# Fitting a minibinder to a YHS domain-containing protein

The surface covered in this tutorial is made mostly of loops, with short stretches of helix, and mixes charged, aromatic and sulfur-containing side chains. It belongs to a YHS domain-containing protein from a Verrucomicrobiales bacterium. Every structure and binding effect here comes from computation, not experiment.

Target sequence: MAQEQKLCPLMIEDEVDPEEFVEYKGKKIYMCCGSCVKKFKKDPDYYVKLTSNLLPQIEKSLLNKKVKLIEQKFCMVYEDRVVSPKSYVHEHNGKKYYFWSSTAIRRFKAKPDFYIERAKKNSNVKKLALKK

Starting binder, 75 residues: NELLELFRELLRNPDVSHREFRRLRREVKRYVRRKGGASGEEREVLRILDEAMDQGDGYHEAIRRAYRIMRRILN

Computed backbone of the complex, before any changes:
């Protein structure tokens, strides 16, 4: 039996607010806050595909087959918040890293090796894995 | 007032956590829902709190700005 959406797909540790949602291909997708609604609208196909296991109302047939997920799932600094290719980006030692906000970039630049090493241990990555 | 007390408690802590900030925002939304909707000033309070959540920073300052408005309209 399909379950209701419990968590915000953008801030995955936060519960949805029934008053904060967007329409996506005839379905309502809920967020925890209005700022997540705004961010979702900047890249909706990407976020839905990235977080489809959190969205029981979204069948696989509704996913955009042409969307390719980048390796980085979460902001380097705010590790419960997802990123997309349209998120804030900063290059460090020839590699692009993605961020929730410009504030996150500033924090990263103060101690980049710390955040890079911490990100390898981010347990939230498993929360987006599809069930076999 | 219980809501103003929550604001004051959080203002004593300069390192307000995301979880604590979200709880405050939820309590503001609960308050406005119980009274039948948000006024223009209460919508401004919610907008201030949403900006801080979006930035992922400035929680203490956002609470202070929101408190000044809420104190004025609840007192």
């Amino acid at each position: 039996m399909a379950q209701e959406q419990k968590l915000c797909p953008l801030m995955i540790e936060d519960e949805v607010d029934p008053e904060e949602f967007v329409e996506y291909k005839g379905k309502k997708i809920y967020m925890c806050c209005g700022s997540c609604v705004k961010k979702f609208k900047k890249d909706p196909d990407y976020y839905v595909k990235l977080t489809s296991n959190l969205l029981p109302q979204i069948e696989k047939s509704l996913l955009n087959k042409k969307v390719k997920l980048i390796e980085q799932k979460f902001c380097m600094v705010y590790e419960d918040r997802v990123v997309s290719p349209k998120s804030y980006v900063h290059e460090h030692n020839g590699k692009k890293y993605y961020f929730w906000s410009s504030t996150a970039i500033r924090r990263f630049k103060a101690k980049p090796d710390f955040y890079i090493e911490r990100a390898k241990k981010n347990s939230n990555v498993k929360k987006l894995a599809l069930k076999k | 007032n219980e809501l103003l007390e929550l604001f004051r408690e959080l203002l004593r802590n300069p390192d307000v956590s995301h979880r604590e900030f979200r709880r405050l925002r939820r309590e503001v939304k609960r308050y406005v829902r119980r009274k039948g909707g948000a006024s223009g000033e209460e919508r401004e309070v919610l907008r201030i709190l949403d900006e801080a959540m979006d930035q992922g920073d400035g929680y203490h300052e956002a609470i202070r700005r929101a408190y000044r408005i809420m104190r004025r309209i609840l007192n």

Each candidate is built on the baseline, the best design so far, and compared with it. Target residues are marked as such; all other residues, and all mutations, are the binder's. Positions 18 to 34 lie in helix 2, positions 50 to 55 in helix 3, and 56 and 57 in the following loop.

## 1. What does R26K/D50A/D57Q do?

Prediction: The candidate comes out far behind, with no dependable binding pose. Arg26 and Asp50 make little or no contact, but Asp57 rests on target Thr103 and forms a salt bridge with target Arg107. Neutral glutamine cannot supply that charge, a plausible cause.

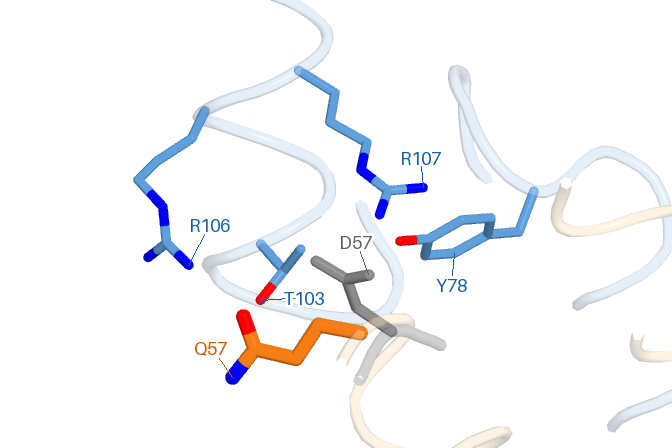
D57Q near target Thr103 and Arg107, with the old side chain gray, the new one orange and target residues blue. In every panel, a dashed line is a polar contact in that particular model; the description keeps to bonds found in a majority of the models.

## 2. How does K29N/D54K/Q55L fare?

Prediction: It is strongly deleterious, leaving the binder's placement uncertain. Lys29 and Gln55 only graze the target, while Asp54 lies against target Ser35 and bonds through its backbone to target Trp100. Reversing its charge near target Lys38 may be costly.

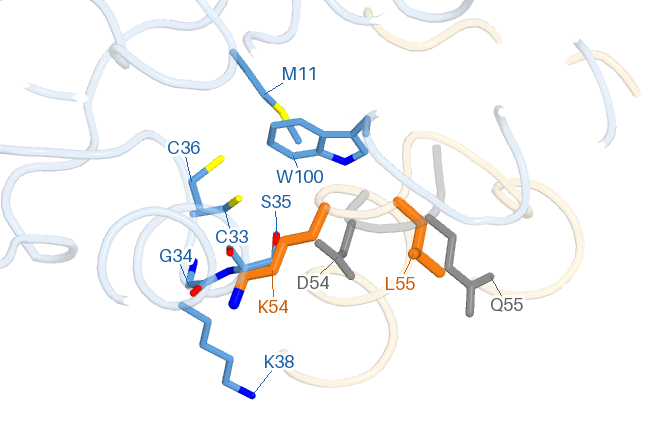
D54K/Q55L laid onto the baseline pose, near target Ser35, Lys38 and Trp100.

## 3. What follows from H18Y/R25I/K29N?

Prediction: Affinity is much lower, and no reliable complex emerges. Arg25 and Lys29 are marginal contacts, but His18 hydrogen-bonds to target Arg81, and a longer tyrosine may not fit there.

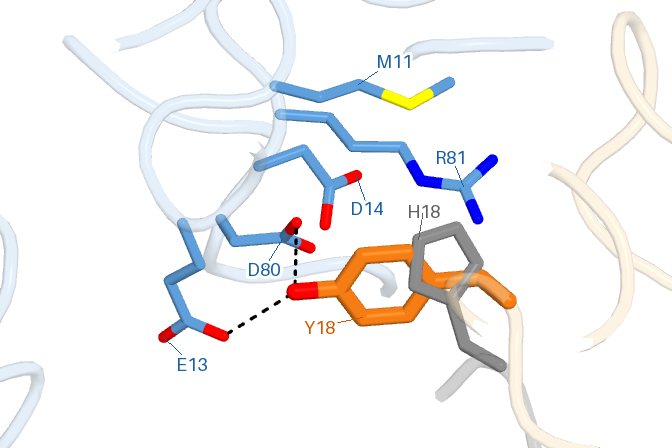
H18Y near target Met11, Asp14 and Arg81.

## 4. Where does R22H/R25E/M53D land?

Prediction: It is about neutral, so the baseline stays. His22 trades arginine's salt bridge with target Asp14 for a hydrogen bond and meets target Met11 and Cys33. Glu25 remains peripheral, and Asp53 leaves target Met11 and Arg81 for target Ser35. The pose shifts, and new salt bridges from Asp50 and Asp54 to target Lys38 may offset the losses.

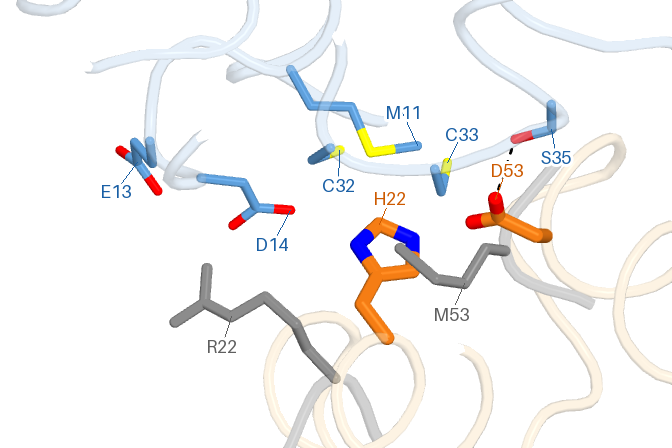
R22H/M53D near target Met11, Asp14, Cys33 and Ser35.

## 5. What does Q55E do?

Prediction: Affinity is essentially unchanged, and the mutation is not kept. Both side chains merely brush target Tyr78, Ser101 and Thr103, so the added charge apparently finds no partner.

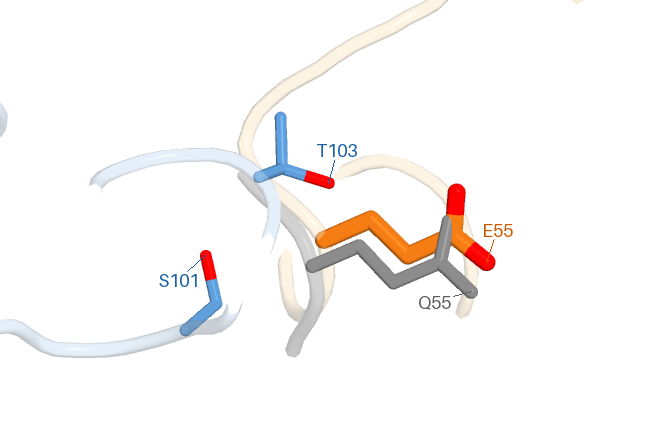
Q55E beside target Ser101 and Thr103.

## 6. How does R25Y fare?

Prediction: The candidate comes out ahead and becomes the baseline. Arginine scarcely reaches target Cys32 and Cys33, whereas tyrosine settles against the latter, and a broad ring plausibly suits this sulfur-containing surface. Arg33 also gains a salt bridge with target Asp17 and contact with target Glu19, while the Gln55 backbone bonds to target Tyr78.

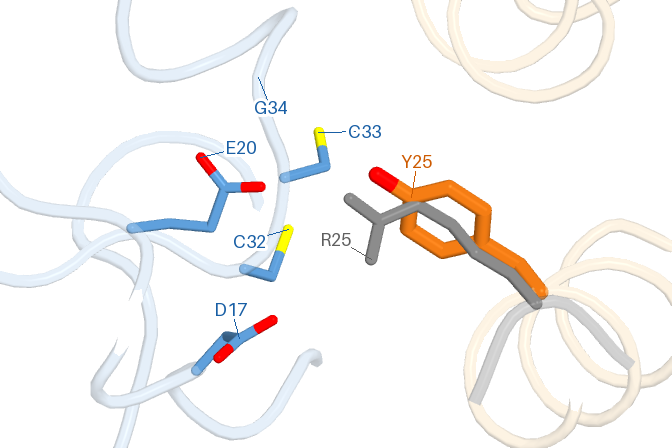
R25Y near target Cys32, Cys33 and Gly34.

## 7. What follows from Y25F/R33N/D54S?

Prediction: It falls far behind, without a trustworthy pose. Phenylalanine keeps the ring, but asparagine cannot replace Arg33's salt bridge with target Asp17, nor serine Asp54's with target Lys39. Either lost charge could matter.

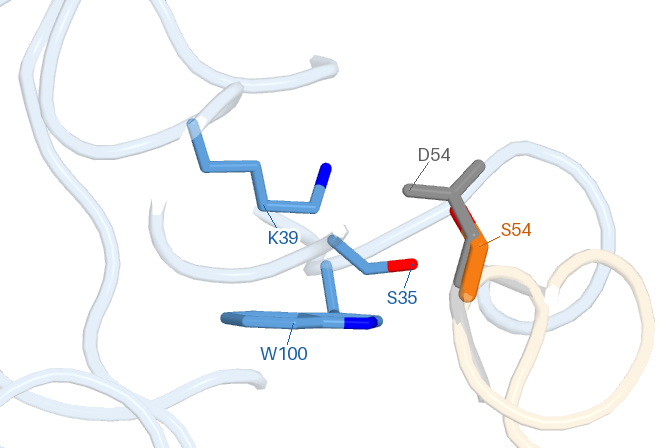
D54S near target Ser35, Lys39 and Trp100.

## 8. Where does R22M/R26N land?

Prediction: Affinity is higher, and both mutations carry forward. Arg22 and Arg26 give up salt bridges with target Asp14 and Glu15, respectively. Asn26 has no lasting contact, but Met22 nestles against target Cys32. Elsewhere, the Met53 backbone bonds to target Trp100 and Asp54 pairs with target Lys38. Nonpolar packing may outweigh exposed charge pairs here, though neither mutation is tested alone.

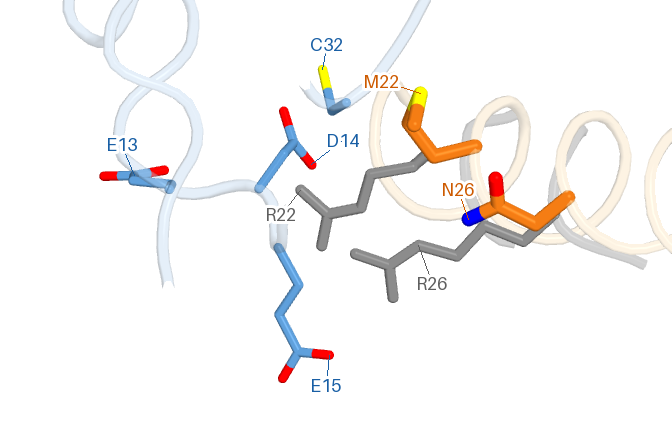
R22M/R26N near target Asp14, Glu15 and Cys32.

## 9. What does R33F/G56E/D57E do?

Prediction: The effect is strongly deleterious, and docking becomes uncertain. Phenylalanine cannot form Arg33's salt bridges with target Asp17 and Glu19. Glu56 adds bulk where glycine's backbone bonds to target Tyr78, and Glu57 lengthens the partner of target Arg107. Any of these could contribute.

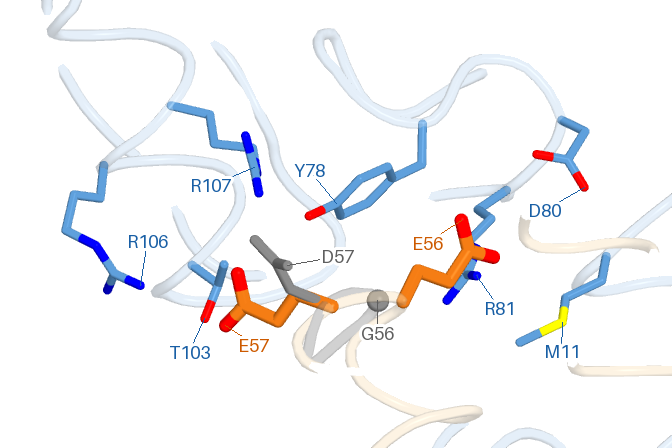
G56E/D57E laid onto the baseline pose, near target Tyr78, Thr103 and Arg107.

## 10. How does R33Y/M53V/D54E fare?

Prediction: This candidate trails by a wide margin, with no convincing pose. Tyrosine removes Arg33's charge, and valine shortens the side chain lying on target Met11 and Cys33. Glutamate keeps Asp54's charge but may overshoot its hydrogen bond to target Ser35.

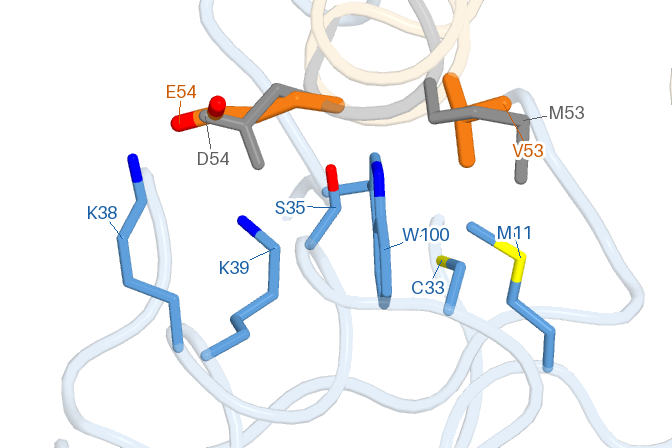
M53V/D54E near target Met11, Cys33, Ser35 and Lys38.

## 11. What follows from F21V/R34E/M53L?

Prediction: The combination is beneficial and becomes the baseline. Positions 21 and 34 make no persistent target contact before or after. Leu53 keeps the backbone bond to target Arg81 but loses methionine's other contacts. Asp50 now hydrogen-bonds to target Ser35, while Asp54 loses its bonds to target Ser35 and Lys38. These exchanges do not clearly explain the gain.

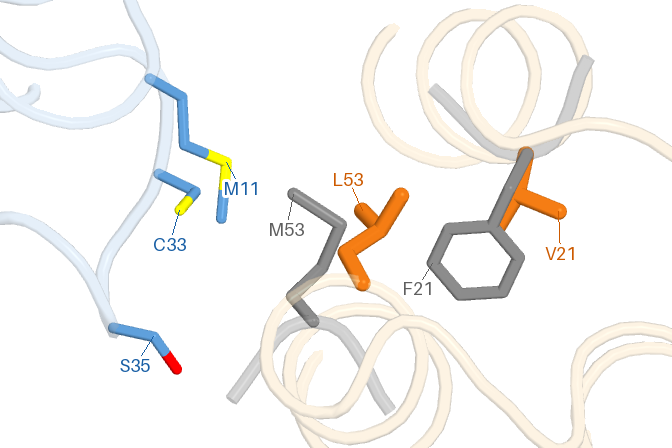
F21V/M53L with target Met11, Cys33 and Ser35.

## 12. Where does D54H land?

Prediction: Affinity is much lower. Histidine keeps the backbone bonds to target Arg81 and Trp100 and adds packing on target Lys39 and Trp100, but aspartate's side-chain hydrogen bond to the tryptophan disappears. The Gly56 backbone also releases target Arg107. A small, negative hydrogen-bond acceptor seems to suit this site better than a ring.

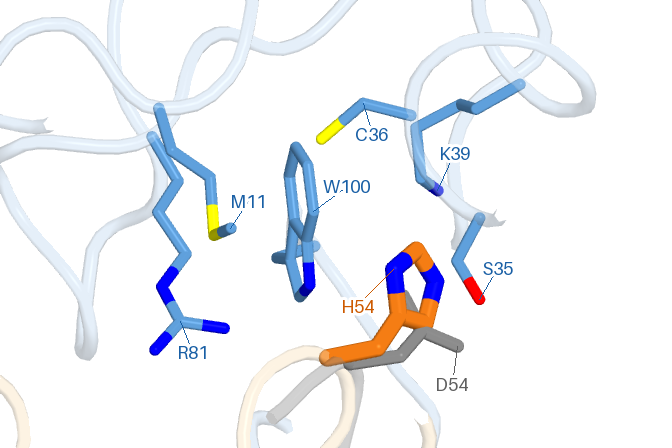
D54H near target Ser35, Lys39, Arg81 and Trp100.

## 13. What does G56V do?

Prediction: It comes out far behind and has no reliable placement. The Gly56 backbone bonds to target Arg107, and branched valine may crowd the site or resist a loop shape that glycine adopts easily.

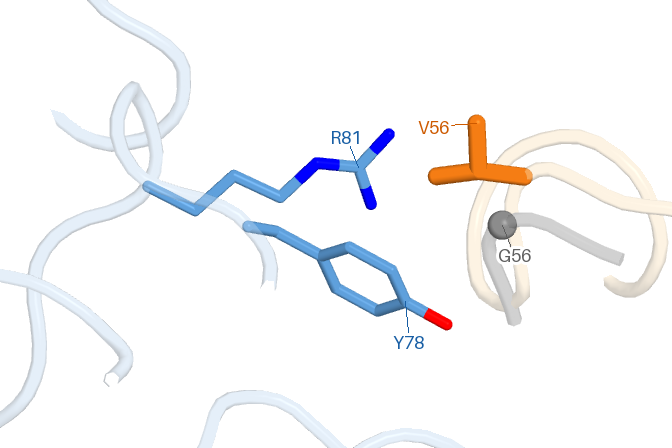
G56V beside target Tyr78 and Arg81.

## 14. How does G56N fare?

Prediction: The mutation is strongly deleterious. Asparagine keeps the backbone bond to target Arg107 and adds contact with target Tyr78 and Arg81, yet Asp57 comes off target Thr103. Making room for a side chain may disturb the loop.

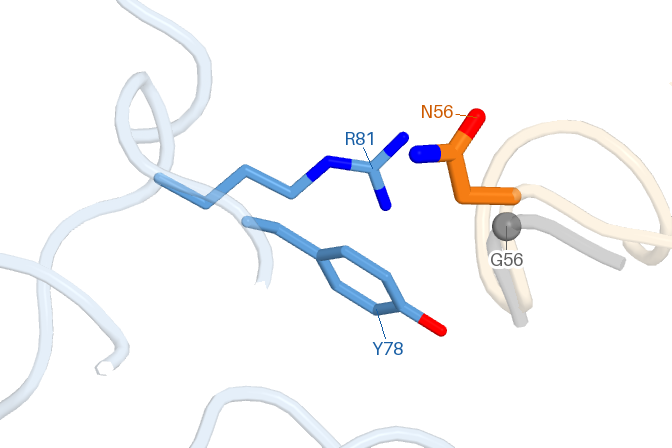
G56N beside target Tyr78 and Arg81.

## 15. What follows from M22S/R33G/Q55E?

Prediction: Affinity drops steeply, and the pose is uncertain. Serine lacks Met22's reach toward target Asp14 and Cys32, while glycine erases Arg33's salt bridges and can loosen a helix. Gln55 now hydrogen-bonds to target Thr103, so the earlier tolerance of glutamate may no longer hold.

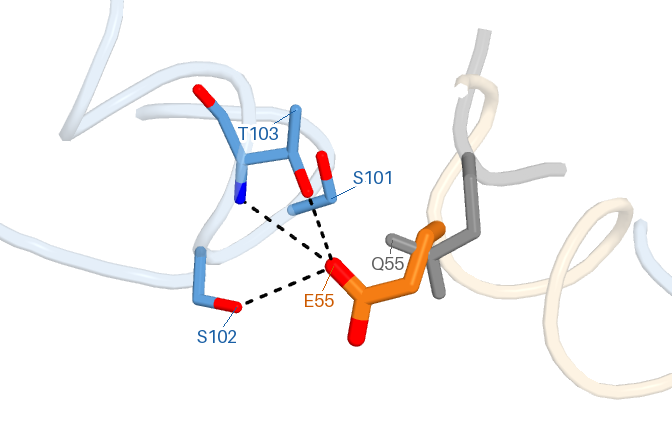
Q55E near target Ser101, Ser102 and Thr103.

## 16. Where does Y25F/R33K land?

Prediction: It lands far behind. Phe25 still covers target Cys33 but lacks the hydroxyl that bonds to the backbone of target Gly34. Lys33, though positive, keeps none of arginine's contacts with target Asp17 and Glu19, and Lys29 loses its salt bridge with target Glu20. Precise reach and hydrogen bonding seem to matter, but the two effects cannot be separated.

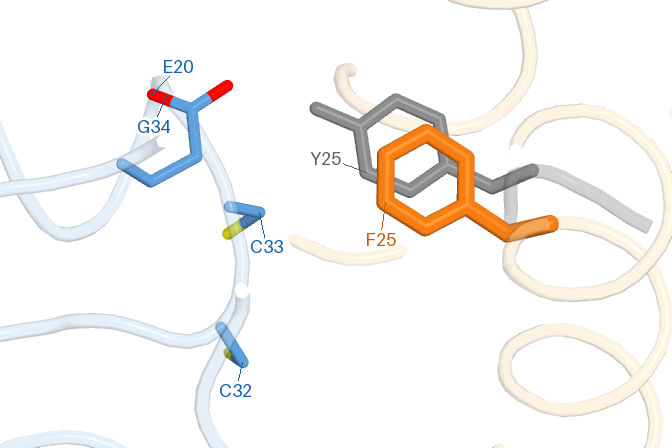
Y25F near target Glu20, Cys33 and Gly34.

## 17. What does M22R/Y25R/L53M do?

Prediction: Restoring these starting residues is strongly deleterious. Arg22 forms salt bridges with target Glu13, Asp14 and Asp80, Arg25 also pairs with target Asp14, and Met53 keeps the backbone bond to target Arg81. However, packing on target Cys32 and Cys33 goes, as does Arg33's hold on target Glu19. The added charge pairs apparently cannot compensate.

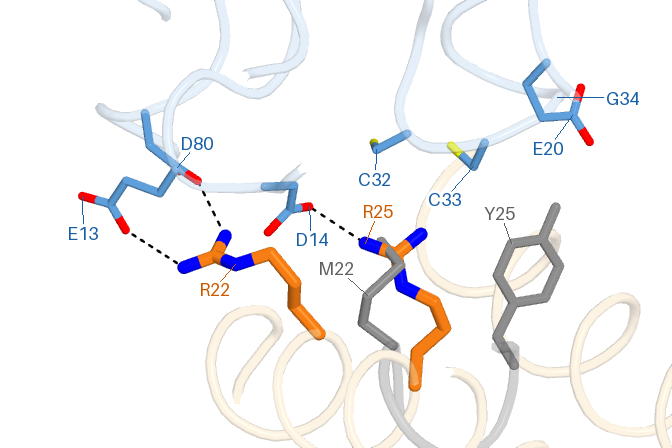
M22R/Y25R near target Glu13, Asp14, Cys32, Cys33 and Asp80.

## 18. How does D54E/Q55N fare?

Prediction: Affinity is far lower, with no dependable pose. Each mutation preserves the chemical group but changes its reach, which may misalign the hydrogen bonds from Asp54 to target Trp100 and from Gln55 to target Thr103.

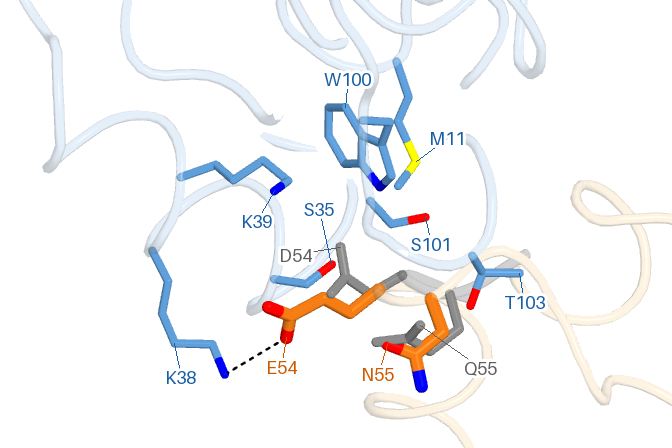
D54E/Q55N near target Ser35, Trp100 and Thr103.

## The resulting design

Candidate 11 is the best overall, carrying F21V/R22M/R25Y/R26N/R34E/M53L. It comes out far ahead of the start in the prediction, with a confidently modelled interface.

Final binder: NELLELFRELLRNPDVSHREVMRLYNEVKRYVREKGGASGEEREVLRILDEALDQGDGYHEAIRRAYRIMRRILN

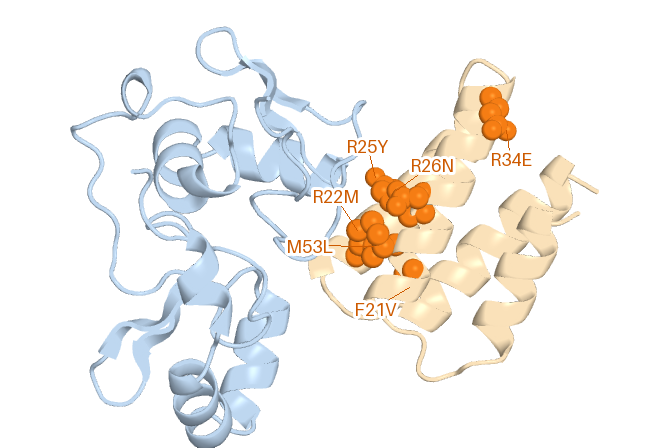
The final complex, with the target pale blue, the binder pale orange and side chains that differ from the start as orange spheres.

## What this target wants

On helix 2, the predictions favor uncharged packing over target Cys32 and Cys33, supplied by Met22 and Tyr25, with the tyrosine hydroxyl reaching target Gly34. Positive charge appears best placed at Lys29 and Arg33, facing target Asp17, Glu19 and Glu20, while His18 offers hydrogen bonds to target Asp14 and Arg81. Of these choices, only Tyr25 is tested by itself.

On helix 3 and the loop, they favor short acidic side chains: Asp50 at target Ser35, Asp54 at target Trp100 and Asp57 at target Arg107. Leu53 contributes a backbone bond, Gln55 a polar side chain for target Thr103, and Gly56 a close backbone approach.

The predictions argue most directly against a side chain at position 56 or histidine at 54. Every candidate that replaces Arg33, Asp54 or Asp57 also falls far behind, though usually with other mutations present. Avoid assuming that the same charge makes a safe substitute, or that extra salt bridges make up for lost packing.